# Tuning a nanobody against a Bacillaceae acylphosphatase

The starting design is a 117-residue nanobody lying across a helix and a neighbouring strand of a Bacillaceae acylphosphatase.

Target sequence: MVRLHITVSGNVQGVGYRYFAQMKASQFGITGWVRNLSEGGVEIVAVGDRENLEQFMDSLREGNPFSKVTDISFVELEDTEPFHSFKIKY

Starting nanobody: EVQLVESGGGLVQPGGSLTLSCAASGFTFSTYKMAWYRQAPGKKRELVAYINSKGNTIYMKSVKGRFTISRDNAKNSVYLQMNSLRAEDTAVYYCAASQWGSYTRYWGQGTLVTVSS

Here is the predicted structure of the unmutated complex.
Amino acid sequence: MVRLHITVSGNVQGVGYRYFAQMKASQFGITGWVRNLSEGGVEIVAVGDRENLEQFMDSLREGNPFSKVTDISFVELEDTEPFHSFKIKY
Amino acid sequence: EVQLVESGGGLVQPGGSLTLSCAASGFTFSTYKMAWYRQAPGKKRELVAYINSKGNTIYMKSVKGRFTISRDNAKNSVYLQMNSLRAEDTAVYYCAASQWGSYTRYWGQGTLVTVSS
Repeated sequence: MVRLHITVSGNVQGVGYRYFAQMKASQFGITGWVRNLSEGGVEIVAVGDRENLEQFMDSLREGNPFSKVTDISFVELEDTEPFHSFKIKY
Repeated sequence: EVQLVESGGGLVQPGGSLTLSCAASGFTFSTYKMAWYRQAPGKKRELVAYINSKGNTIYMKSVKGRFTISRDNAKNSVYLQMNSLRAEDTAVYYCAASQWGSYTRYWGQGTLVTVSS
């Protein structure tokens, strides 16, 4: 189990990106949350197996059809306790 | 037989630069995603940088802007250009390869990078 804090930059707000992230998290068995950042972009906390998290991040980097992702970065966190689900945060 | 062979590690002063190379064989290189991991003493192995078969890249935040991952499909090689090195970058660096939807990850032997005054 690995926990990542992920920051996504680009045209990713108002284009269904958070719902896309939630769908991909379900596909790869990722728990955590996603939210929009006030100045643009998206913030994600994700917990899962290393291999699944890499597939998740690859999907996030590619984005959904209405988004344009210009950058992703991540920080690996110490706490690896999973969440109950993957939620969109307000 | 899949082989990943890293090279380019060494001792460097803070602020210095190194280029790591990884030569790959035994698989269709152009269709694999490639990554660099590192493991410092007493820490778990962590992802540093990733490049998919389309050339899209992802970086850990602490190396973004300082490190650049790249691939050369004609040479079956992946590289990590490391600039502005810091003591915290000291680790054994590993090349890794996997396919999309992979259940198997291949690893190199590792190359030691030491950043010290």

Numbering runs sequentially along each chain. The binder's CDR2 and nearby framework cover target M57, R61, I72 and F74, while CDR3 reaches target E54, Q55 and D58. However plausible they look, all structures and binding effects here are computed, not measured. Each variant is built on and compared with the best design so far, called the reference.

## CDR3 and CDR2 along the helix

The prediction for W100S+G101K is weaker binding. Binder W100 rests against target D58, and the G101 backbone hydrogen-bonds to target Q55. Afterwards, S100 only grazes Q55 and K101 finds no lasting partner. Either change could be responsible.

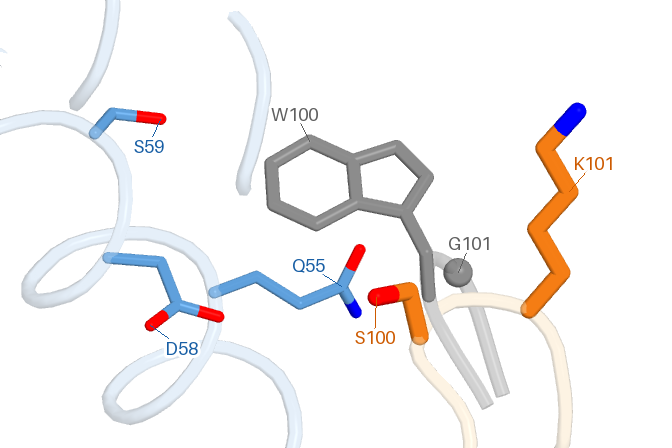
W100S+G101K near target Q55, D58 and S59, with old side chains gray, new ones orange and target residues blue. Here and below, any dashes link polar atoms that lie close in one sampled model; a bond that most other predictions lack is treated as absent in the text.

Given N56I, the binder is predicted to bind better. Asparagine lies against target R61, whereas isoleucine reaches both R61 and E62, perhaps suiting the nonpolar stems of these charged side chains. Binder K33 also gains a salt bridge to target E54. N56I is carried forward.

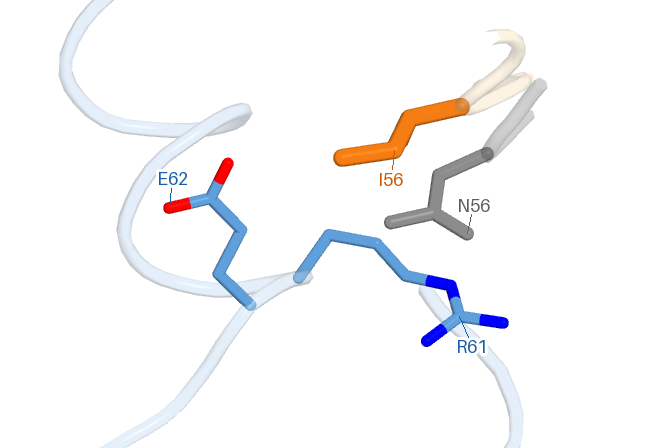
N56I beside target R61 and E62.

Carrying I56Q+Y103S, the modelled complex appears less stable than the reference. Glutamine keeps target R61 but loses E62, and the binder's K33 salt bridge disappears. Binder position 103 makes little contact either way, which points toward I56Q without isolating it.

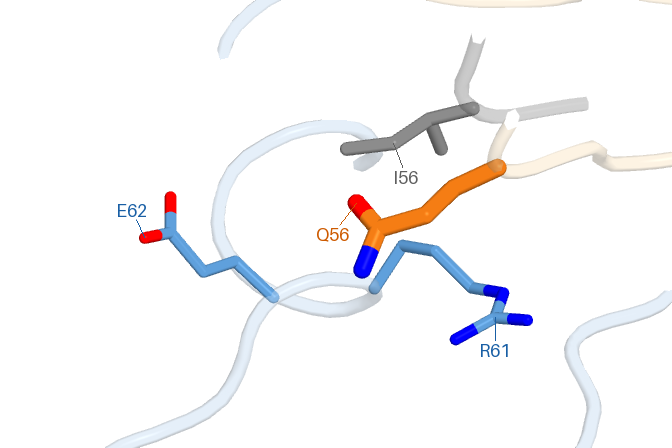
I56Q beside target R61 and E62.

With I56Y in place, the binder is expected to bind worse. Tyrosine still meets target R61 and E62, but binder Y50 loses its contacts with target M57 and the E54 backbone. The larger ring may disturb how its neighbours sit.

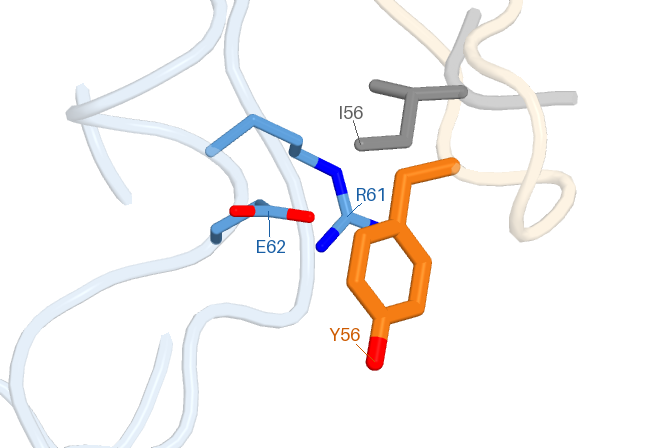
I56Y beside target R61 and E62.

When you put in Y59N+W100H, predicted affinity holds, and the reference stays. Binder residue 59 bonds to target F74 backbone to backbone, which asparagine can also do. Histidine preserves the tryptophan's packing and hydrogen bond with target Q55.

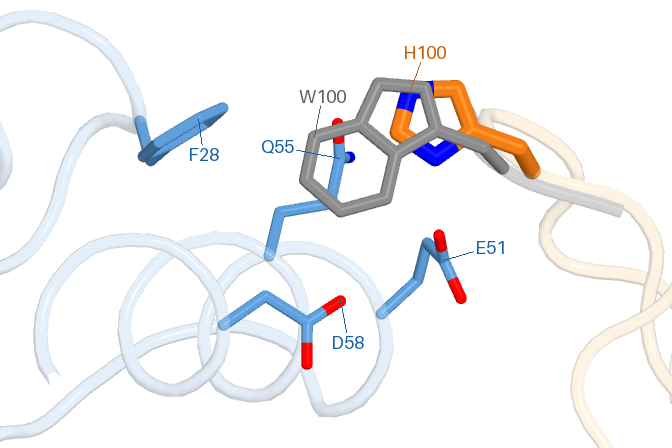
W100H with target F28, E51, Q55 and D58.

## The start of CDR2

Y50T is computed to bind much more weakly. Tyrosine spans target E54, M57 and D58, hydrogen-bonding to D58 and the E54 backbone. Threonine, presumably too short to reach them, keeps no stable contact.

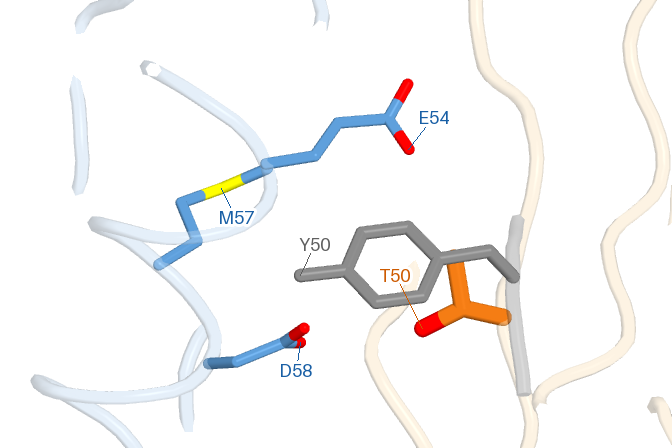
Y50T facing target E54, M57 and D58.

Give the binder N52S and it is predicted to bind far worse. The asparagine only brushes target D58, and serine loses even that. Binder Y50 also leaves target M57, and binder I56 leaves target E62, so the effect may be indirect.

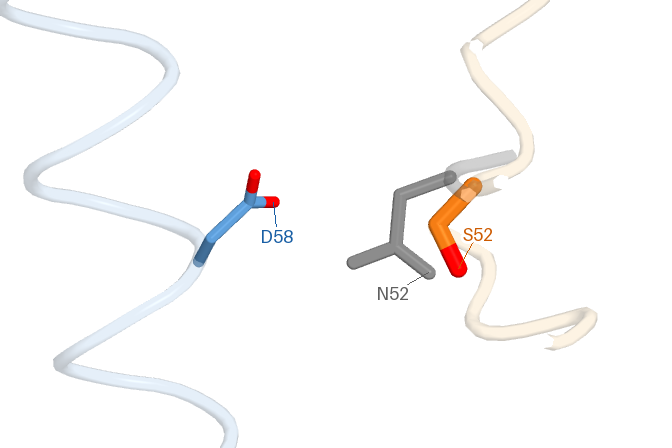
Binder N52S near target D58.

With Y50K+Q99R, the predicted complex looks far less stable. In the reference, binder Y50 lies along the helix and Q99 skims target E51. The variant cannot be placed reliably, so there are no new contacts to interpret.

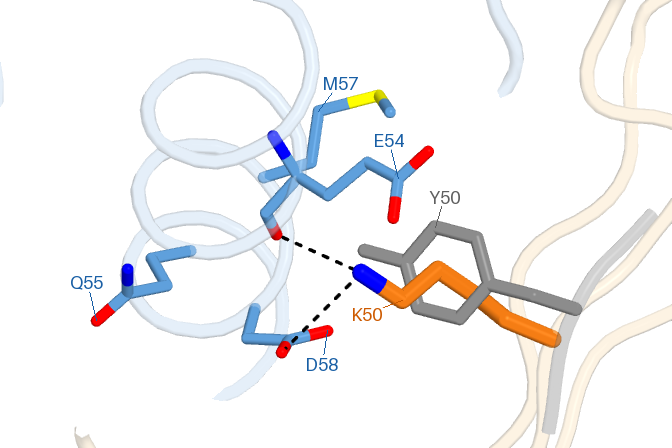
Y50K with target E54, Q55, M57 and D58.

With Y50D+G101L, the binder is expected to bind better. The pose shifts, and D50 trades the tyrosine's contacts for a salt bridge to target R61. That pairing may outweigh the like charges now close together: D50 with target D58, and binder K33 with R61. L101 only lightly meets target F28, Q55 and S59. Both changes enter the reference, though this variant cannot divide the credit.

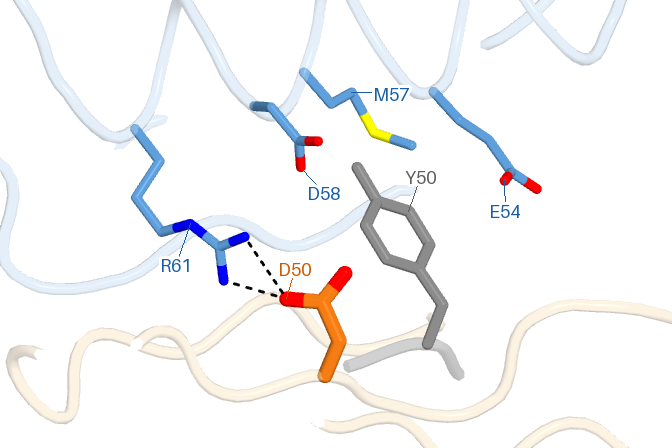
Y50D among target E54, M57, D58 and R61.

## The loops around target Q55, R61 and E62

Put in I51W and predicted affinity falls sharply. Both residues make only marginal contact with target R61, so the contacts don't explain the drop. Tryptophan might fit poorly within the nanobody itself.

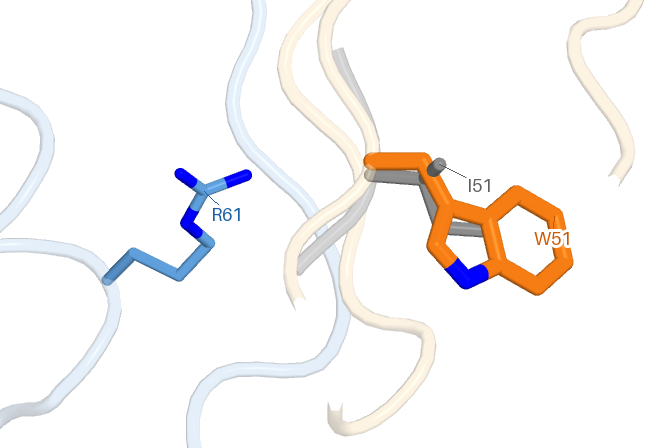
I51W near target R61.

For S102T, the computed result is weaker binding. The backbone hydrogen bond from binder S102 to target Q55 goes, and binder Y103 switches its hydrogen bond from target N52 to Q55. Threonine's branching may alter the loop's shape.

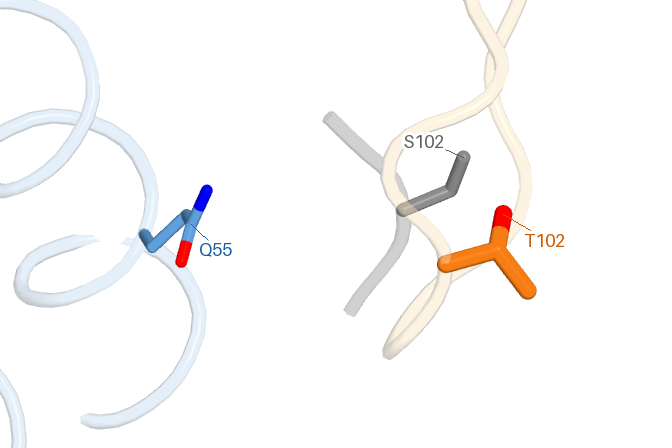
S102T near target Q55.

A binder given N52Y is predicted to bind far worse. In the current pose, its N52 sits against target R61 and hydrogen-bonds to E62. Tyrosine may be too large here, but the variant yields no dependable pose to check.

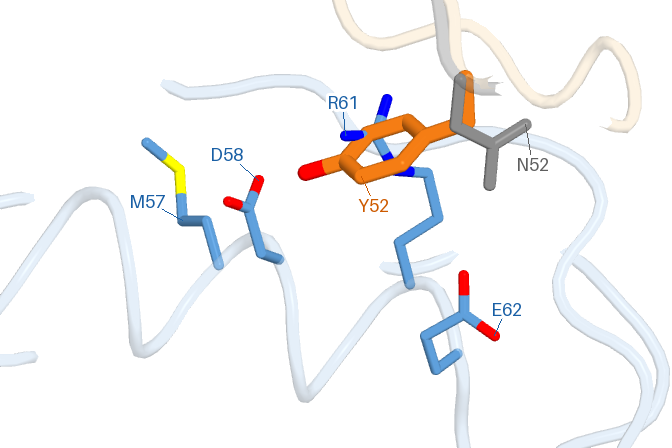
Binder N52Y laid onto the earlier design's pose, with target M57, D58, R61 and E62.

Carrying I56M+T57Q, the modelled complex appears much less stable. Methionine keeps the contacts with target R61, but Q57 loses the threonine's backbone pairing with target I72. Disrupted strand pairing is a reasonable guess, although neither change is tested alone.

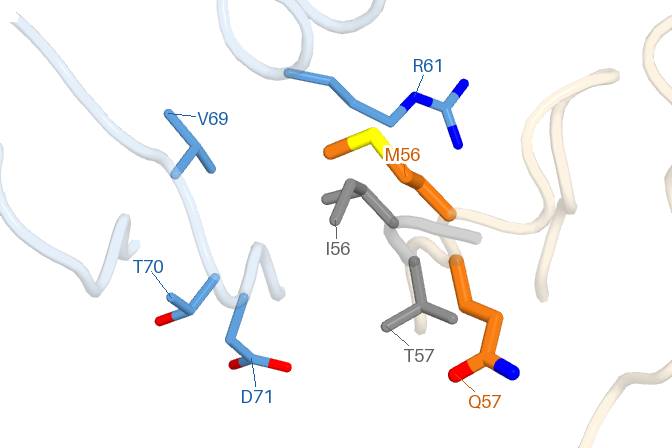
I56M+T57Q with target R61, V69, T70 and D71.

With W100S alone, the binder is expected to bind better. Serine gives up most of the tryptophan's contact with target D58 and E62, while the backbone of binder L101 gains a hydrogen bond to D58. Less bulk may let the loop settle. W100S is kept; its earlier poor showing came with G101K and a different reference.

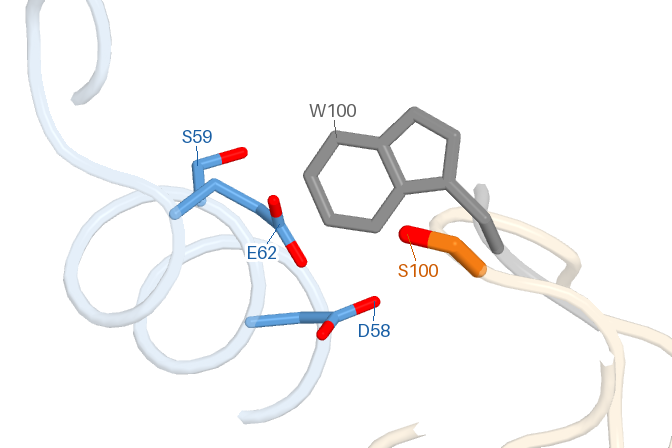
W100S near target D58, S59 and E62.

When you restore tyrosine with D50Y, predicted affinity falls. The pose shifts and Y50 regains target E54, M57 and D58, but the salt bridge to R61 is gone. Since binder L101 stays, this supports a benefit from the aspartate itself.

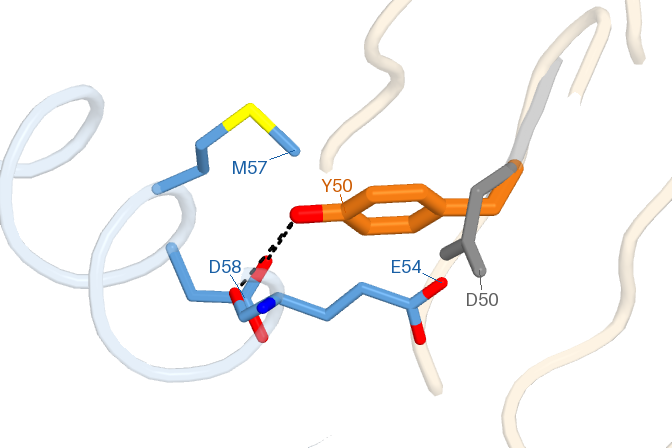
D50Y with the old binder laid onto the new pose, beside target E54, M57 and D58.

## CDR2 at the target strand

On this reference, I56Y is computed to bind much more weakly. Isoleucine now nestles against target R61, V69 and T70, while tyrosine retains only R61. Binder T57 also loses its hydrogen bonds to target D71 and I72, again suggesting that the ring unsettles its neighbours.

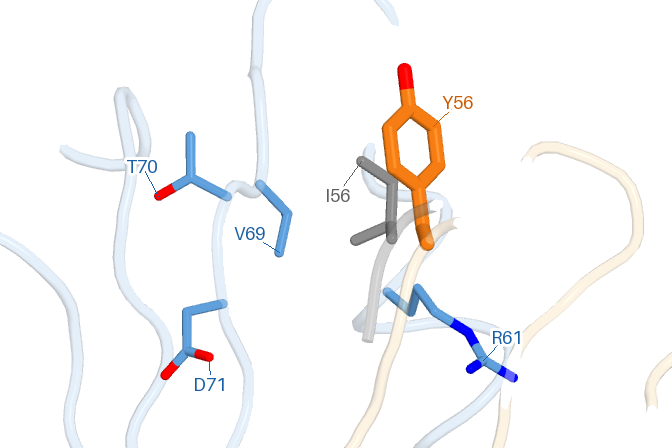
I56Y with target R61, V69, T70 and D71.

Given N52S+I56Y, the binder is expected to bind far worse. Serine loses target R61 and E62, tyrosine loses target V69 and T70, and the same binder T57 bonds disappear. Each change has already fared poorly alone, and combining them brings no rescue.

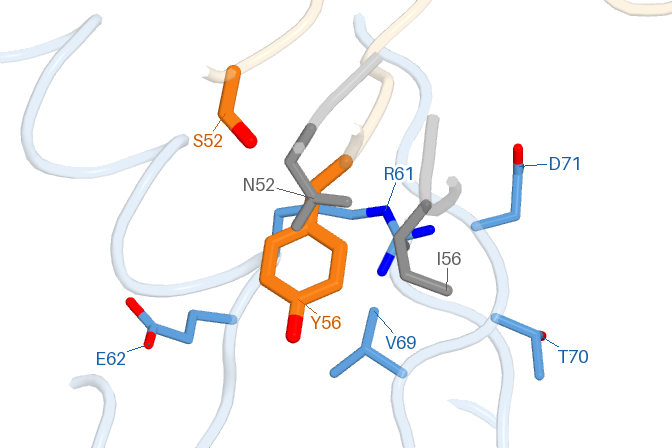
Binder N52S+I56Y with target R61, E62, V69, T70 and D71.

## CDR3 along the helix

With Y103R, the modelled complex appears about as stable as the reference, which is retained. Arginine keeps the contact with target E51 and the hydrogen bond to target N52, while binder residues 102 and 103 lose target Q55. Extra positive charge brings no evident gain, despite the acidic surface.

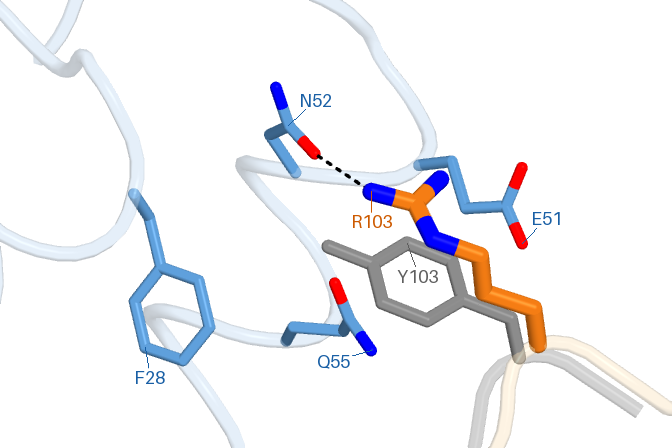
Y103R with target F28, E51, N52 and Q55.

With S100H in place, expected binding is about the same, so serine stays. Histidine lies against target D58 and E62 and hydrogen-bonds to E62, but binder L101 loses its backbone bond to D58. The gain and loss may cancel.

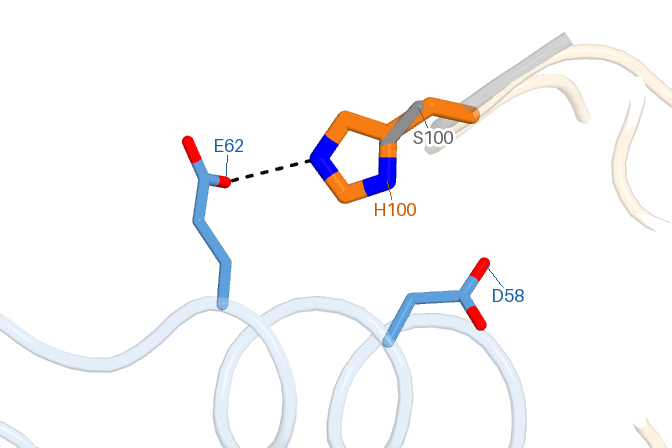
S100H beside target D58 and E62.

## What this target wants

The best design carries Y50D+N56I+W100S+G101L. It is predicted to bind far better than the start, with a confidently modelled interface.

Final nanobody: EVQLVESGGGLVQPGGSLTLSCAASGFTFSTYKMAWYRQAPGKKRELVADINSKGITIYMKSVKGRFTISRDNAKNSVYLQMNSLRAEDTAVYYCAASQSLSYTRYWGQGTLVTVSS

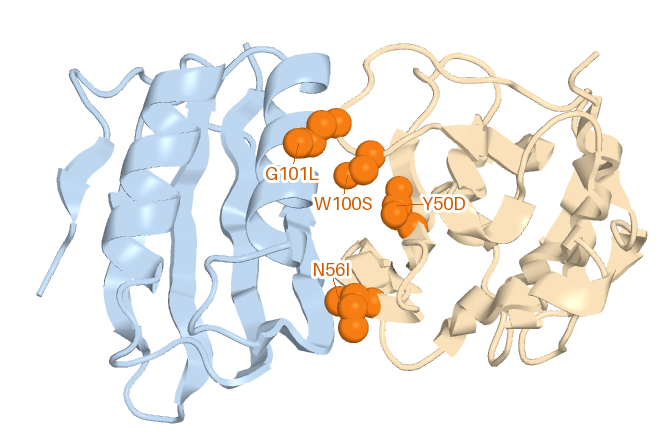
The final complex, with the target pale blue, the binder pale orange and side chains that differ from the start as orange spheres.

The predictions favor a CDR2 built around target R61. That means aspartate at binder position 50 for a salt bridge, asparagine at 52 to touch R61 and bond to E62, and compact, nonpolar isoleucine at 56 against target R61, V69 and T70.

Along the strand, binder T57, Y59 and K61 provide backbone pairing with target I72 and F74. Binder I58 covers the hydrophobic patch of target M57, I72 and F74, though it is never varied.

On the helix, the favored CDR3 has serine or histidine at 100, with the backbones of L101 and S102 able to reach target D58 and Q55. Tyrosine or arginine serves at 103, and the untested binder R105 pairs with target E51 and E54.

The predictions disfavor threonine at binder position 50 or 102, tryptophan at 51, serine or tyrosine at 52, and tyrosine at 56. Overall, they favor a well-placed charge and intact backbone hydrogen bonds over added bulk.